The target is the bacterial sulfur reduction protein DsrE: MKLLFIISTDDPETIYNAMRLANVAVKKGDEVIVFMLGKAVTFEKLPTEPFNFMEQINAFQGDFYV

The starting antibody Fv, numbered sequentially along its heavy (H:) and light (L:) chains, is: VH: QVQLQESGPGLVKPSETLSLTCTVSGGSISAILNYWGWIRQPPGKGLEWIGSIDYSGSTNYNPSLKSRVTISVDTSKNQFSLKMNSMTAADTAVYYCARFRKRLDEGGDLNRGGGADYWGQGTLVTVSS VL: QSALTQPPSVSGAPGQRVAISCTGSSALFGPGSYIHWYQQLPRTAPKLLIYGNDKRASGVPDRFSGSQSGTSASLVITGLQPEDEADYFCQSYGKSTGVTVFGTGTKVTVL

Predicted complex (target, then binder):
């Protein structure tokens, strides 16, 4: 299956959970694309506690765009 | 499924330039968490990294080869390429293209510290008169 | 001078444990530098086996494990099987130099 995740929020919990689902889909063999838009383009500056979305991004094996 | 395929001549004369192209399918060169590398392996020997490039055209080269290597990217064709000048018999090897992953460090910067998760099948390049 | 040194060869009987070391300068083992491992079967391209020091790539059996401490990393194969006879390479990235380095390679022979 082909999946596109569009993330447009700067909420760390939302980013974390979206990326966790994207990682599950990759492990199931889906073709996964993640696109960071809007407020999400600032994700590198967001706090990583208690939701470590950077760990999820680093584990992600699909295509990632900003 | 991402796939990489090397293409180019299998025979190069001494002193001439090697030109290889890697075509990427099932994924995009424009994706920001990847970078694209060339690696070679002389027959019966180990792996030597030649250099790499990302979507923006930013390159890193093996210092021992840098003076004669150019790597380029063509995002419209989803390809990246290797040129290596002044070929000699010592450059006879199987040449691989590969996809490497980038990693976000603790400061939020991307670095090239990931592994190569997709490889082309390799192409033998022989340097002979 | 960036090098990752591995033993040229190791051997073991089926069912035994073998370990492959990978050692180098602090520039290749500093913060944010991860060790990756590749298996290369005869006349084939390398295949990612272990990434990020200790994580198995998809489809890699759990008898393969990796670890890193100080300026040394190790690949361990338990329950050695005939199909494990291959060349194994470690790999790192020097953040300060921008240089990718492959290890010298280890041939695993199954007796």

All structures and binding outcomes here come from prediction rather than measurement.

## Candidate 1

H:Ala31Thr is paired with H:Arg101His. In CDR-H1, H:Ala31 rests against the target's Asp63 and Tyr65 (target residues carry no prefix). In CDR-H3, H:Arg101 lies against Gln61 and hydrogen-bonds to the backbone of Phe60 and Gly62. Predicted engagement of the target intensifies, and this candidate becomes the template, the design on which later candidates build until one surpasses it.

H:Thr31 stays against Asp63 and adds a hydrogen bond to the Phe64 backbone. H:His101 keeps the Phe60 bond and leans on Asn58. Elsewhere, H:Leu33 gains Ile57 and Phe60, and H:Glu106 gains Met54, while H:Leu104 loses Ile57. Both loops may be better seated, though neither substitution can be credited alone.

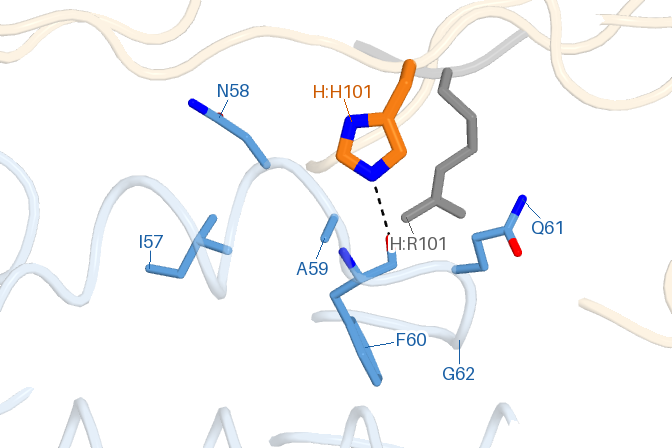
H:Arg101His beside target residues Asn58, Phe60, Gln61 and Gly62, with the old side chain gray, the new one orange and the target blue. Throughout, dashed lines are the polar contacts of just the one model drawn; a bond that most other predictions lack is treated as absent in the text.

## Candidate 2

H:Gly27Tyr alters a residue that grazes Asp63, and H:Glu106Gly one that lies against Met54. Against the template, predicted binding is far weaker, and no reliable complex emerges. An aromatic ring may crowd the Asp63 region, or glycine may loosen CDR-H3 while giving up the Met54 contact.

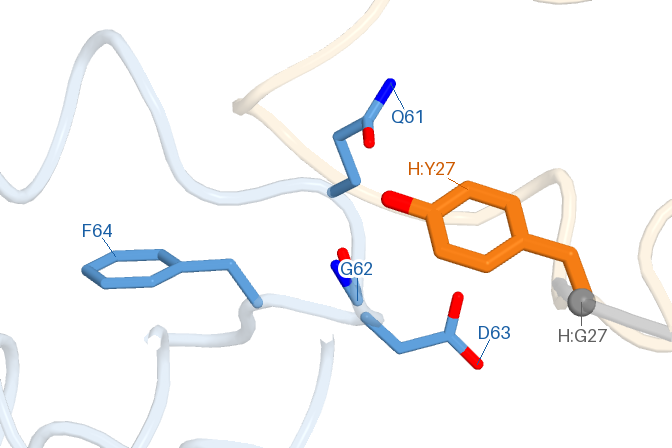
H:Gly27Tyr overlaid on the template pose, near Gly62, Asp63 and Phe64.

## Candidate 3

H:Leu104Asn is combined with H:Asp117Asn. H:Leu104 sits against Phe43, Glu44 and Met54, its backbone hydrogen-bonded to Asn58, while H:Asp117 hydrogen-bonds to Gln61. The computed outcome is a large loss of binding, with the antibody's placement uncertain. Asparagine is close to leucine in size but polar, so burying it in this largely hydrophobic patch is probably costly. The lost charge at H:117 could also contribute.

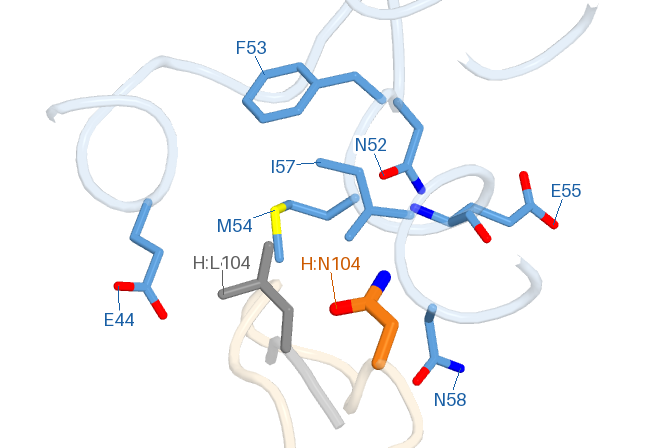
H:Leu104Asn among Glu44, Met54, Ile57 and Asn58.

## Candidate 4

H:Gly27Ala and H:Leu110Ala change residues that only brush Asp63 and Glu44, respectively. This pair is predicted to weaken binding sharply and yields no trustworthy pose. Such faint contacts do not explain the loss; an effect on loop shape is possible.

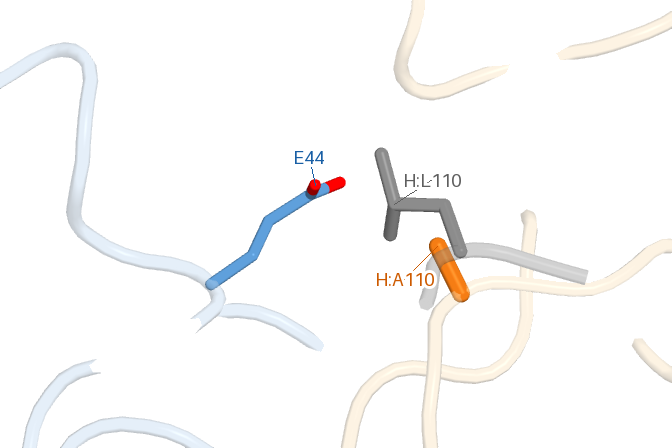
H:Leu110Ala overlaid on the template pose, near Glu44.

## Candidate 5

H:Leu33Met and H:Leu104Val alter the main hydrophobic contacts. H:Leu33 nestles against Ile57, Phe60 and Phe64, and H:Leu104 against Phe43, Glu44 and Met54. In the model, the pair greatly weakens binding and leaves the complex unresolved. Both new side chains are nonpolar, so shape presumably matters too: methionine is longer and more flexible than leucine, and valine is shorter.

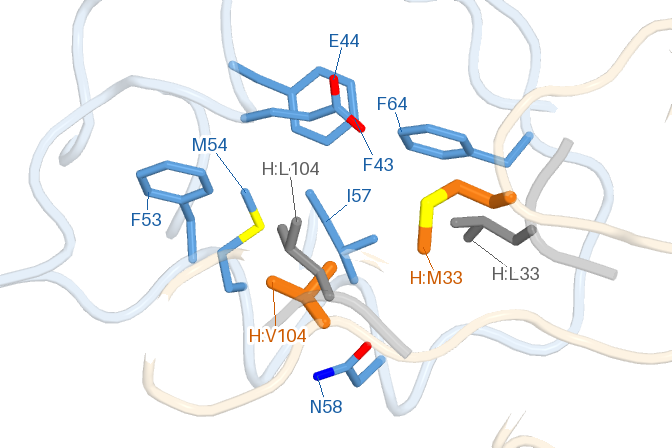
H:Leu104Val and H:Leu33Met with Phe43, Met54, Ile57 and Phe64.

## Candidate 6

H:Ser30Arg comes with the framework substitution L:Tyr51Gln. H:Ser30 skims Tyr65, and L:Tyr51 lightly touches Asn58 and Ala59. The computed call is strongly unfavorable, with no dependable binding mode. The old contacts are too slight to account for this, although arginine adds bulk to CDR-H1 and glutamine removes a ring that may support nearby loops.

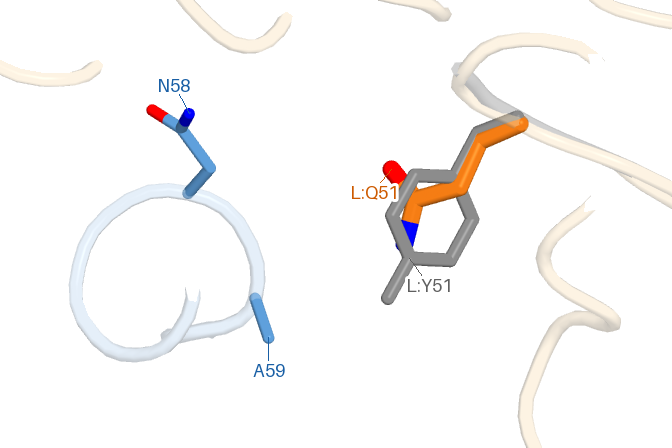
L:Tyr51Gln overlaid on the template pose, beside Asn58 and Ala59.

## Candidate 7

H:Gly27Ala, at the fringe of Asp63, is now paired with L:Tyr51Arg, at the fringe of Asn58 and Ala59. Predicted engagement wanes steeply, and the antibody finds no convincing position. Both sites have featured in earlier losses, so either could be responsible. Arginine may be poorly suited to facing these uncharged helix residues.

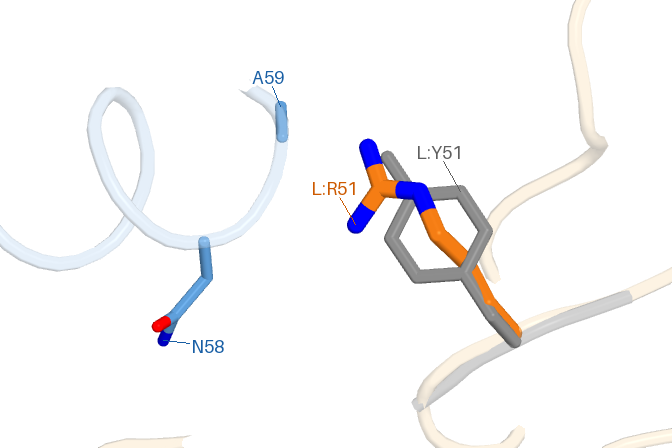
L:Tyr51Arg overlaid on the template pose, beside Asn58 and Ala59.

## Candidate 8

H:Leu33Tyr replaces the side chain that meets Ile57, Phe60 and Phe64, and H:Arg99Thr the one that hydrogen-bonds to the Gln61 backbone. Relative to the template, modelled binding is much weaker, and the pose is uncertain. Tyrosine may be too large and polar for the leucine's niche, and threonine is probably too short to reach Gln61.

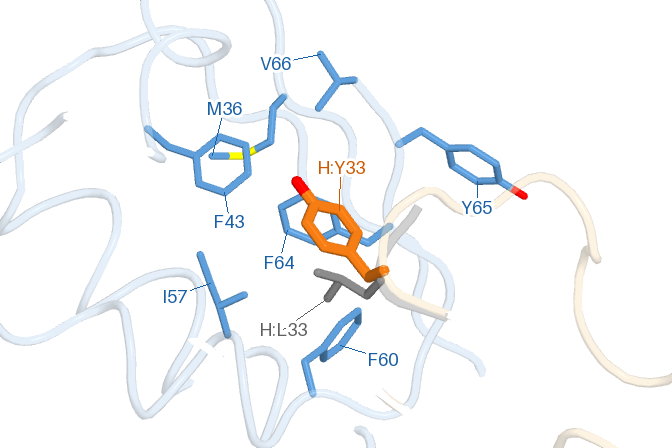
H:Leu33Tyr overlaid on the template pose, among Phe43, Ile57, Phe60 and Phe64.

## Candidate 9

H:Ser30Arg and H:Thr31Ile change neighbors in CDR-H1. The serine just reaches Tyr65, while the threonine lies against Asp63 and bonds to the Phe64 backbone. The predicted result is a heavy loss of binding, without a credible complex. Isoleucine keeps threonine's branching but trades its hydroxyl for nonpolar bulk, which may suit the polar edge of this strand poorly. Arginine is again a suspect.

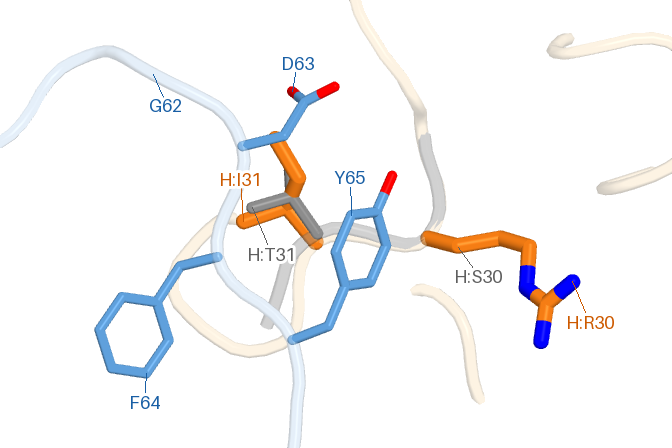
H:Thr31Ile and H:Ser30Arg overlaid on the template pose, along Asp63, Phe64 and Tyr65.

## Candidate 10

H:Thr31Val changes the same partner of Asp63 and Phe64, and H:Gly108Ser a residue in glancing contact with Glu44 and Lys45. The pair is expected to weaken binding severely, and no pose can be trusted. Valine has nearly threonine's shape, with a methyl in place of the hydroxyl. That points toward a need for polarity in a branched side chain here, though the serine's role is not separated.

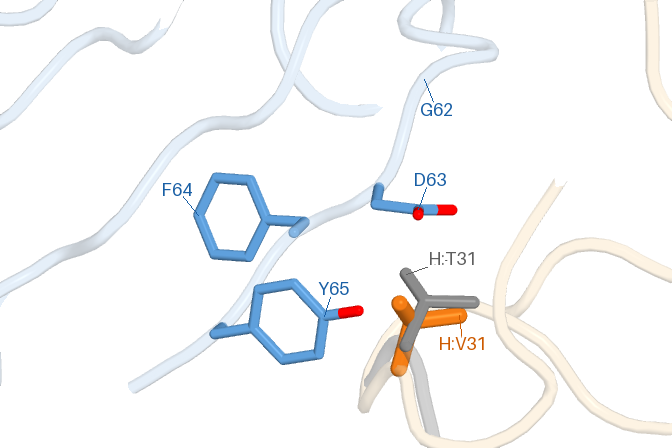
H:Thr31Val overlaid on the template pose, along Asp63, Phe64 and Tyr65.

## Candidate 11

H:Gly27Lys, at the margin of Asp63, accompanies H:Leu33Tyr, at the contact with Ile57, Phe60 and Phe64. Together they greatly weaken computed binding and give no settled complex. Lysine could in principle pair with Asp63, but no benefit is evident. Tyrosine at H:33 has now fared badly with different partners, adding to the suspicion that it does not fit.

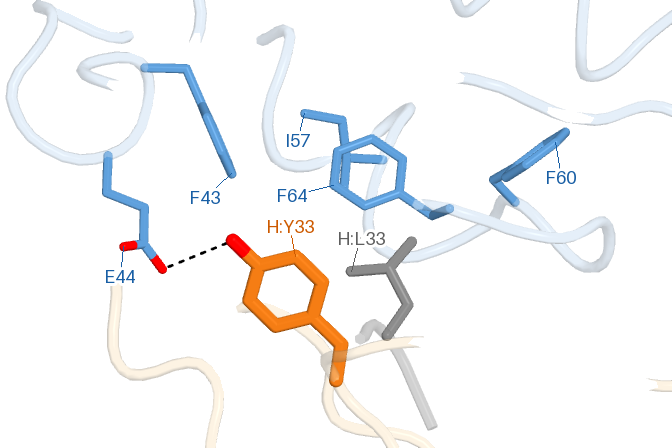
H:Leu33Tyr with Phe43, Ile57, Phe60 and Phe64.

## Candidate 12

H:Ser30Gly removes a side chain that grazes Tyr65, and H:Leu104His replaces the one set against Phe43, Glu44 and Met54. The predicted effect on binding is highly unfavorable, and the docking is unreliable. Like asparagine, histidine brings polar atoms to a surface that seems to prefer aliphatic carbon. Glycine may also make CDR-H1 more mobile.

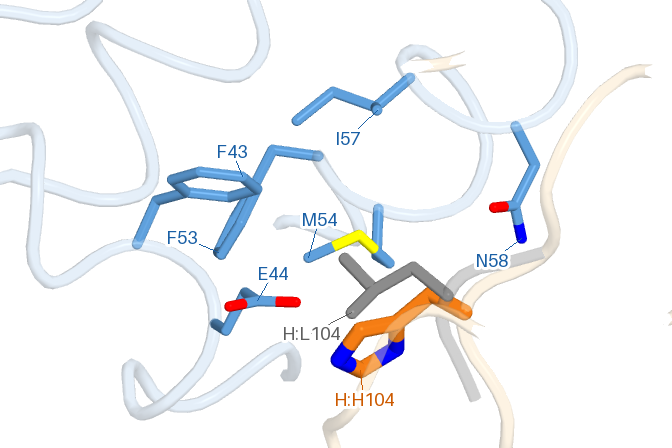
H:Leu104His among Phe43, Glu44, Met54 and Ile57.

## Candidate 13

H:Gly27Ser and H:Gly108Ser change glycines that brush the target, the first at Asp63 and the second at Glu44 and Lys45. Modelled engagement intensifies, and both serines enter the template.

H:Ser27 hydrogen-bonds to Asp63, whereas H:Ser108 only skims Glu44. H:Leu104 regains Ile57, and H:Glu106 shifts from Met54 to Thr48. The new bond is a plausible source of the gain, since serine offers a compact donor that alanine, tyrosine and lysine do not, but it is not tested alone. The tolerance of H:Ser108 also makes H:Thr31Val the likelier cause of the loss in candidate 10.

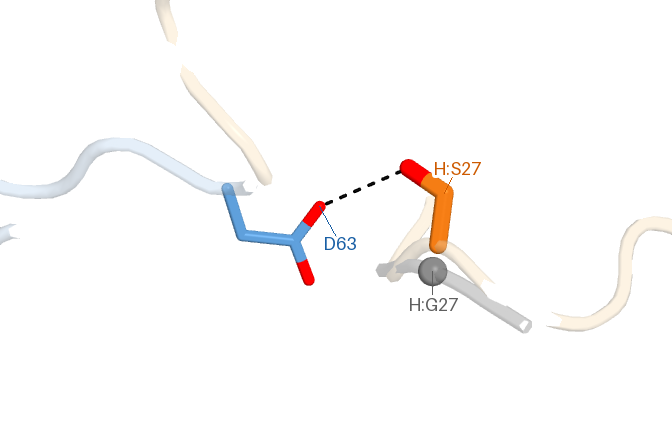
H:Gly27Ser beside Asp63.

## Candidate 14

H:Thr31Asp alters the contact with Asp63 and the Phe64 backbone. L:Lys55Arg, in CDR-L2, alters a salt bridge to the target's Glu55. Compared with the new template, predicted binding is far weaker, with no reliable pose. Aspartate would put a negative charge beside Asp63 and lacks threonine's hydrogen-bond donor. Arginine preserves the positive charge and seems the milder change, though its geometry differs.

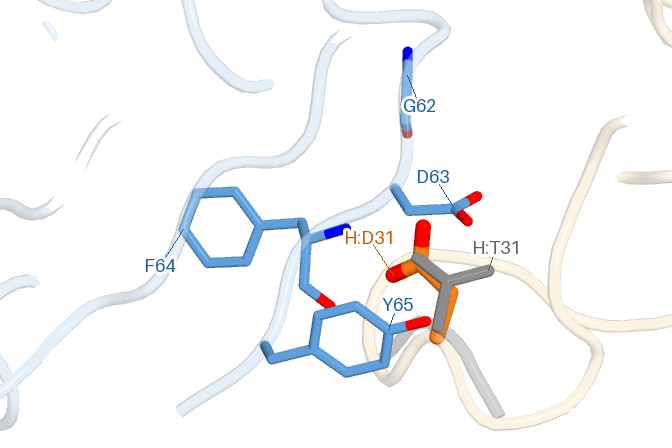
H:Thr31Asp overlaid on the template pose, along Asp63, Phe64 and Tyr65.

## Candidate 15

H:Ile32Gln is paired with H:Leu104Val. H:Ile32 lies against Phe64 and Val66 and makes a backbone-to-backbone hydrogen bond with Phe64. H:Leu104 touches Phe43, Glu44, Met54 and Ile57, its backbone bonded to Asn58. The computed outcome is a gain in binding, and both substitutions are carried forward.

H:Gln32 keeps the Phe64 bond, rests on Tyr65 and adds a hydrogen bond to the Val66 backbone, plausibly extending the polar grip along the strand. H:Val104 retains all of leucine's contacts, and L:Tyr51 settles against Ala59. Valine is thus acceptable in this setting, which shifts suspicion in candidate 5 toward H:Leu33Met.

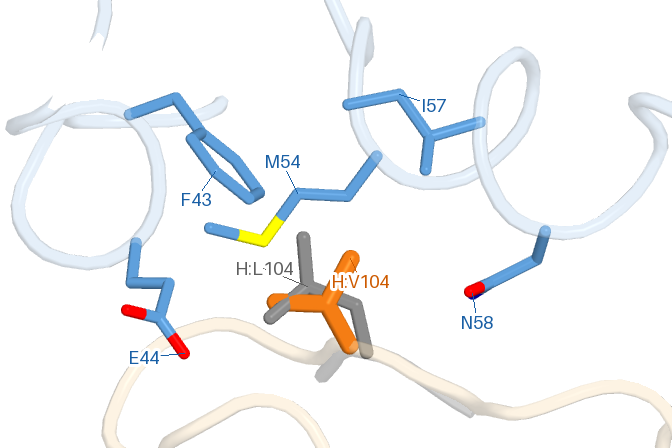
H:Leu104Val among Phe43, Glu44, Met54, Ile57 and Asn58.

## Candidate 16

H:Arg99Phe replaces the hydrogen-bond partner of the Gln61 backbone, and H:Ser108Pro a residue at the edge of Glu44. The pair is predicted to weaken binding drastically, leaving the antibody's position in doubt. A phenylalanine side chain cannot supply arginine's hydrogen bond, and proline may force CDR-H3 into a different shape.

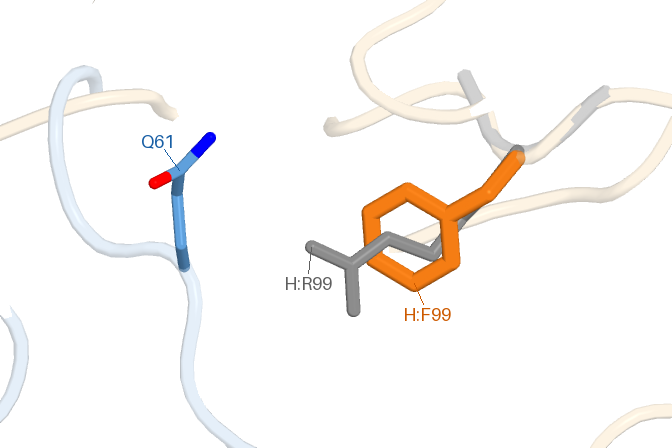
H:Arg99Phe overlaid on the template pose, near Gln61.

## Candidate 17

H:Arg103Gln changes a residue lying against Asn58, and L:Tyr51Trp one lying against Ala59. In the prediction, the pair greatly weakens binding.

L:Trp51 contacts both Asn58 and Ala59, and H:His101 gains a bond to the Asn58 backbone. However, H:Gln103 only grazes Asn58, and H:Val104 loses Phe43, Glu44 and Ile57. The larger ring or the shorter H:103 side chain may displace CDR-H3, and the added contacts apparently cannot repay the lost hydrophobic packing.

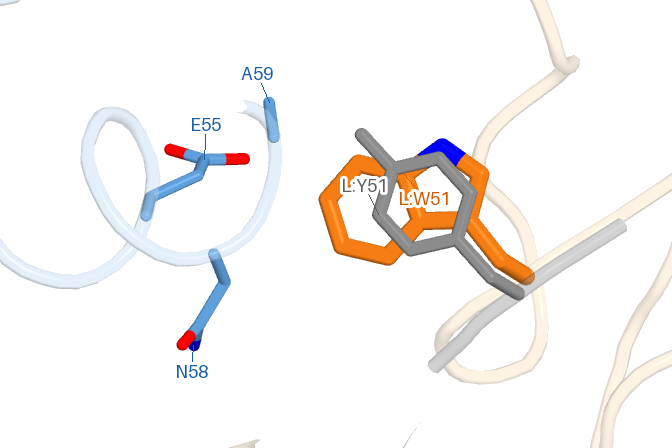
L:Tyr51Trp beside Glu55, Asn58 and Ala59.

## Candidate 18

H:Thr31Gly removes the side chain at Asp63 and the Phe64 backbone. H:Val104Leu restores leucine where valine meets Phe43, Glu44, Met54 and Ile57. The computed call is strongly unfavorable, and the template stands.

H:Gly31 merely brushes Phe64 and Tyr65, with the hydrogen bond gone. H:Leu104 misses Ile57 but keeps the other contacts, including the Asn58 bond. Because leucine served in earlier templates, losing the threonine is the more probable cause.

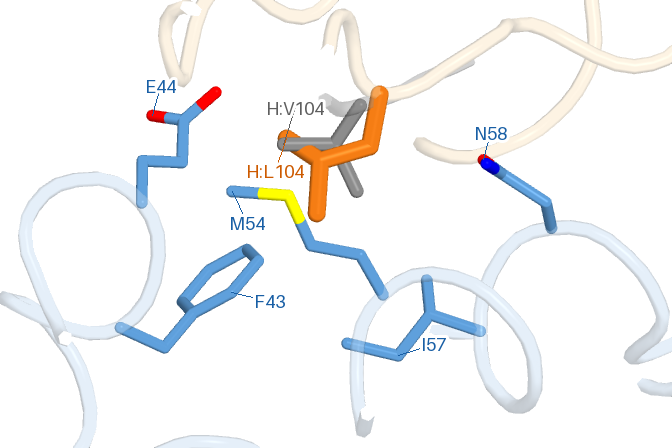
H:Val104Leu among Phe43, Glu44, Met54, Ile57 and Asn58.

## The design and its target

The best design is candidate 15, which carries H:Gly27Ser, H:Ala31Thr, H:Ile32Gln, H:Arg101His, H:Leu104Val and H:Gly108Ser. It is predicted to bind far better than the starting antibody, with moderate confidence in the modelled interface.

Its sequence is: VH: QVQLQESGPGLVKPSETLSLTCTVSGSSISTQLNYWGWIRQPPGKGLEWIGSIDYSGSTNYNPSLKSRVTISVDTSKNQFSLKMNSMTAADTAVYYCARFHKRVDEGSDLNRGGGADYWGQGTLVTVSS VL: QSALTQPPSVSGAPGQRVAISCTGSSALFGPGSYIHWYQQLPRTAPKLLIYGNDKRASGVPDRFSGSQSGTSASLVITGLQPEDEADYFCQSYGKSTGVTVFGTGTKVTVL

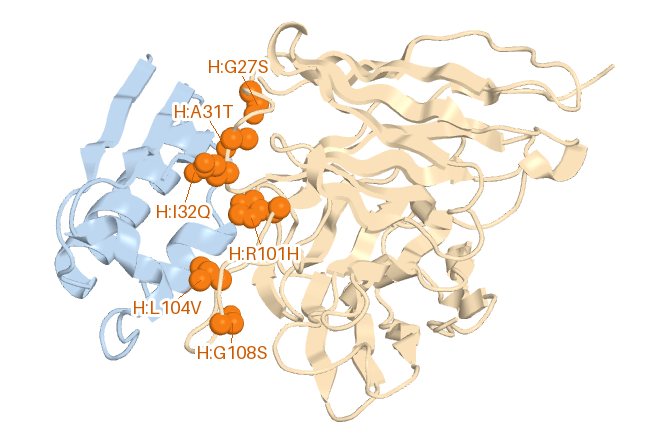
The whole final complex, with the target pale blue, the antibody pale orange and side chains that differ from the start as orange spheres.

The predictions favor a polar grip on the target's Asp63 to Val66 stretch. H:Ser27 and H:Ser28 bond to Asp63, H:Ser28 also to Tyr65, and H:Thr31 and H:Gln32 to the backbone. Beside this, they favor compact aliphatic side chains: leucine at H:33 against Ile57, Phe60 and Phe64, and valine or leucine at H:104 against Phe43, Met54 and Ile57.

Around these anchors, the favored design uses H:Arg99 and H:His101 to bond to the backbone at Gln61 and Phe60, H:Arg103 to cover Asn58, and L:Tyr51 to meet Ala59. H:Glu106 bonds to Thr48 and the H:Leu110 backbone to Glu44. L:Lys55 forms a salt bridge with Glu55, and H:Asp109 with Lys45, despite the like-charged Glu44 nearby.

The predictions disfavor replacing the threonine at H:31 with a nonpolar or acidic residue or glycine, lengthening or enlarging H:33, making H:104 polar, and giving up H:Arg99 or L:Tyr51. Since every substitution is tested with a partner, these preferences remain inferences, best supported where different pairings agree.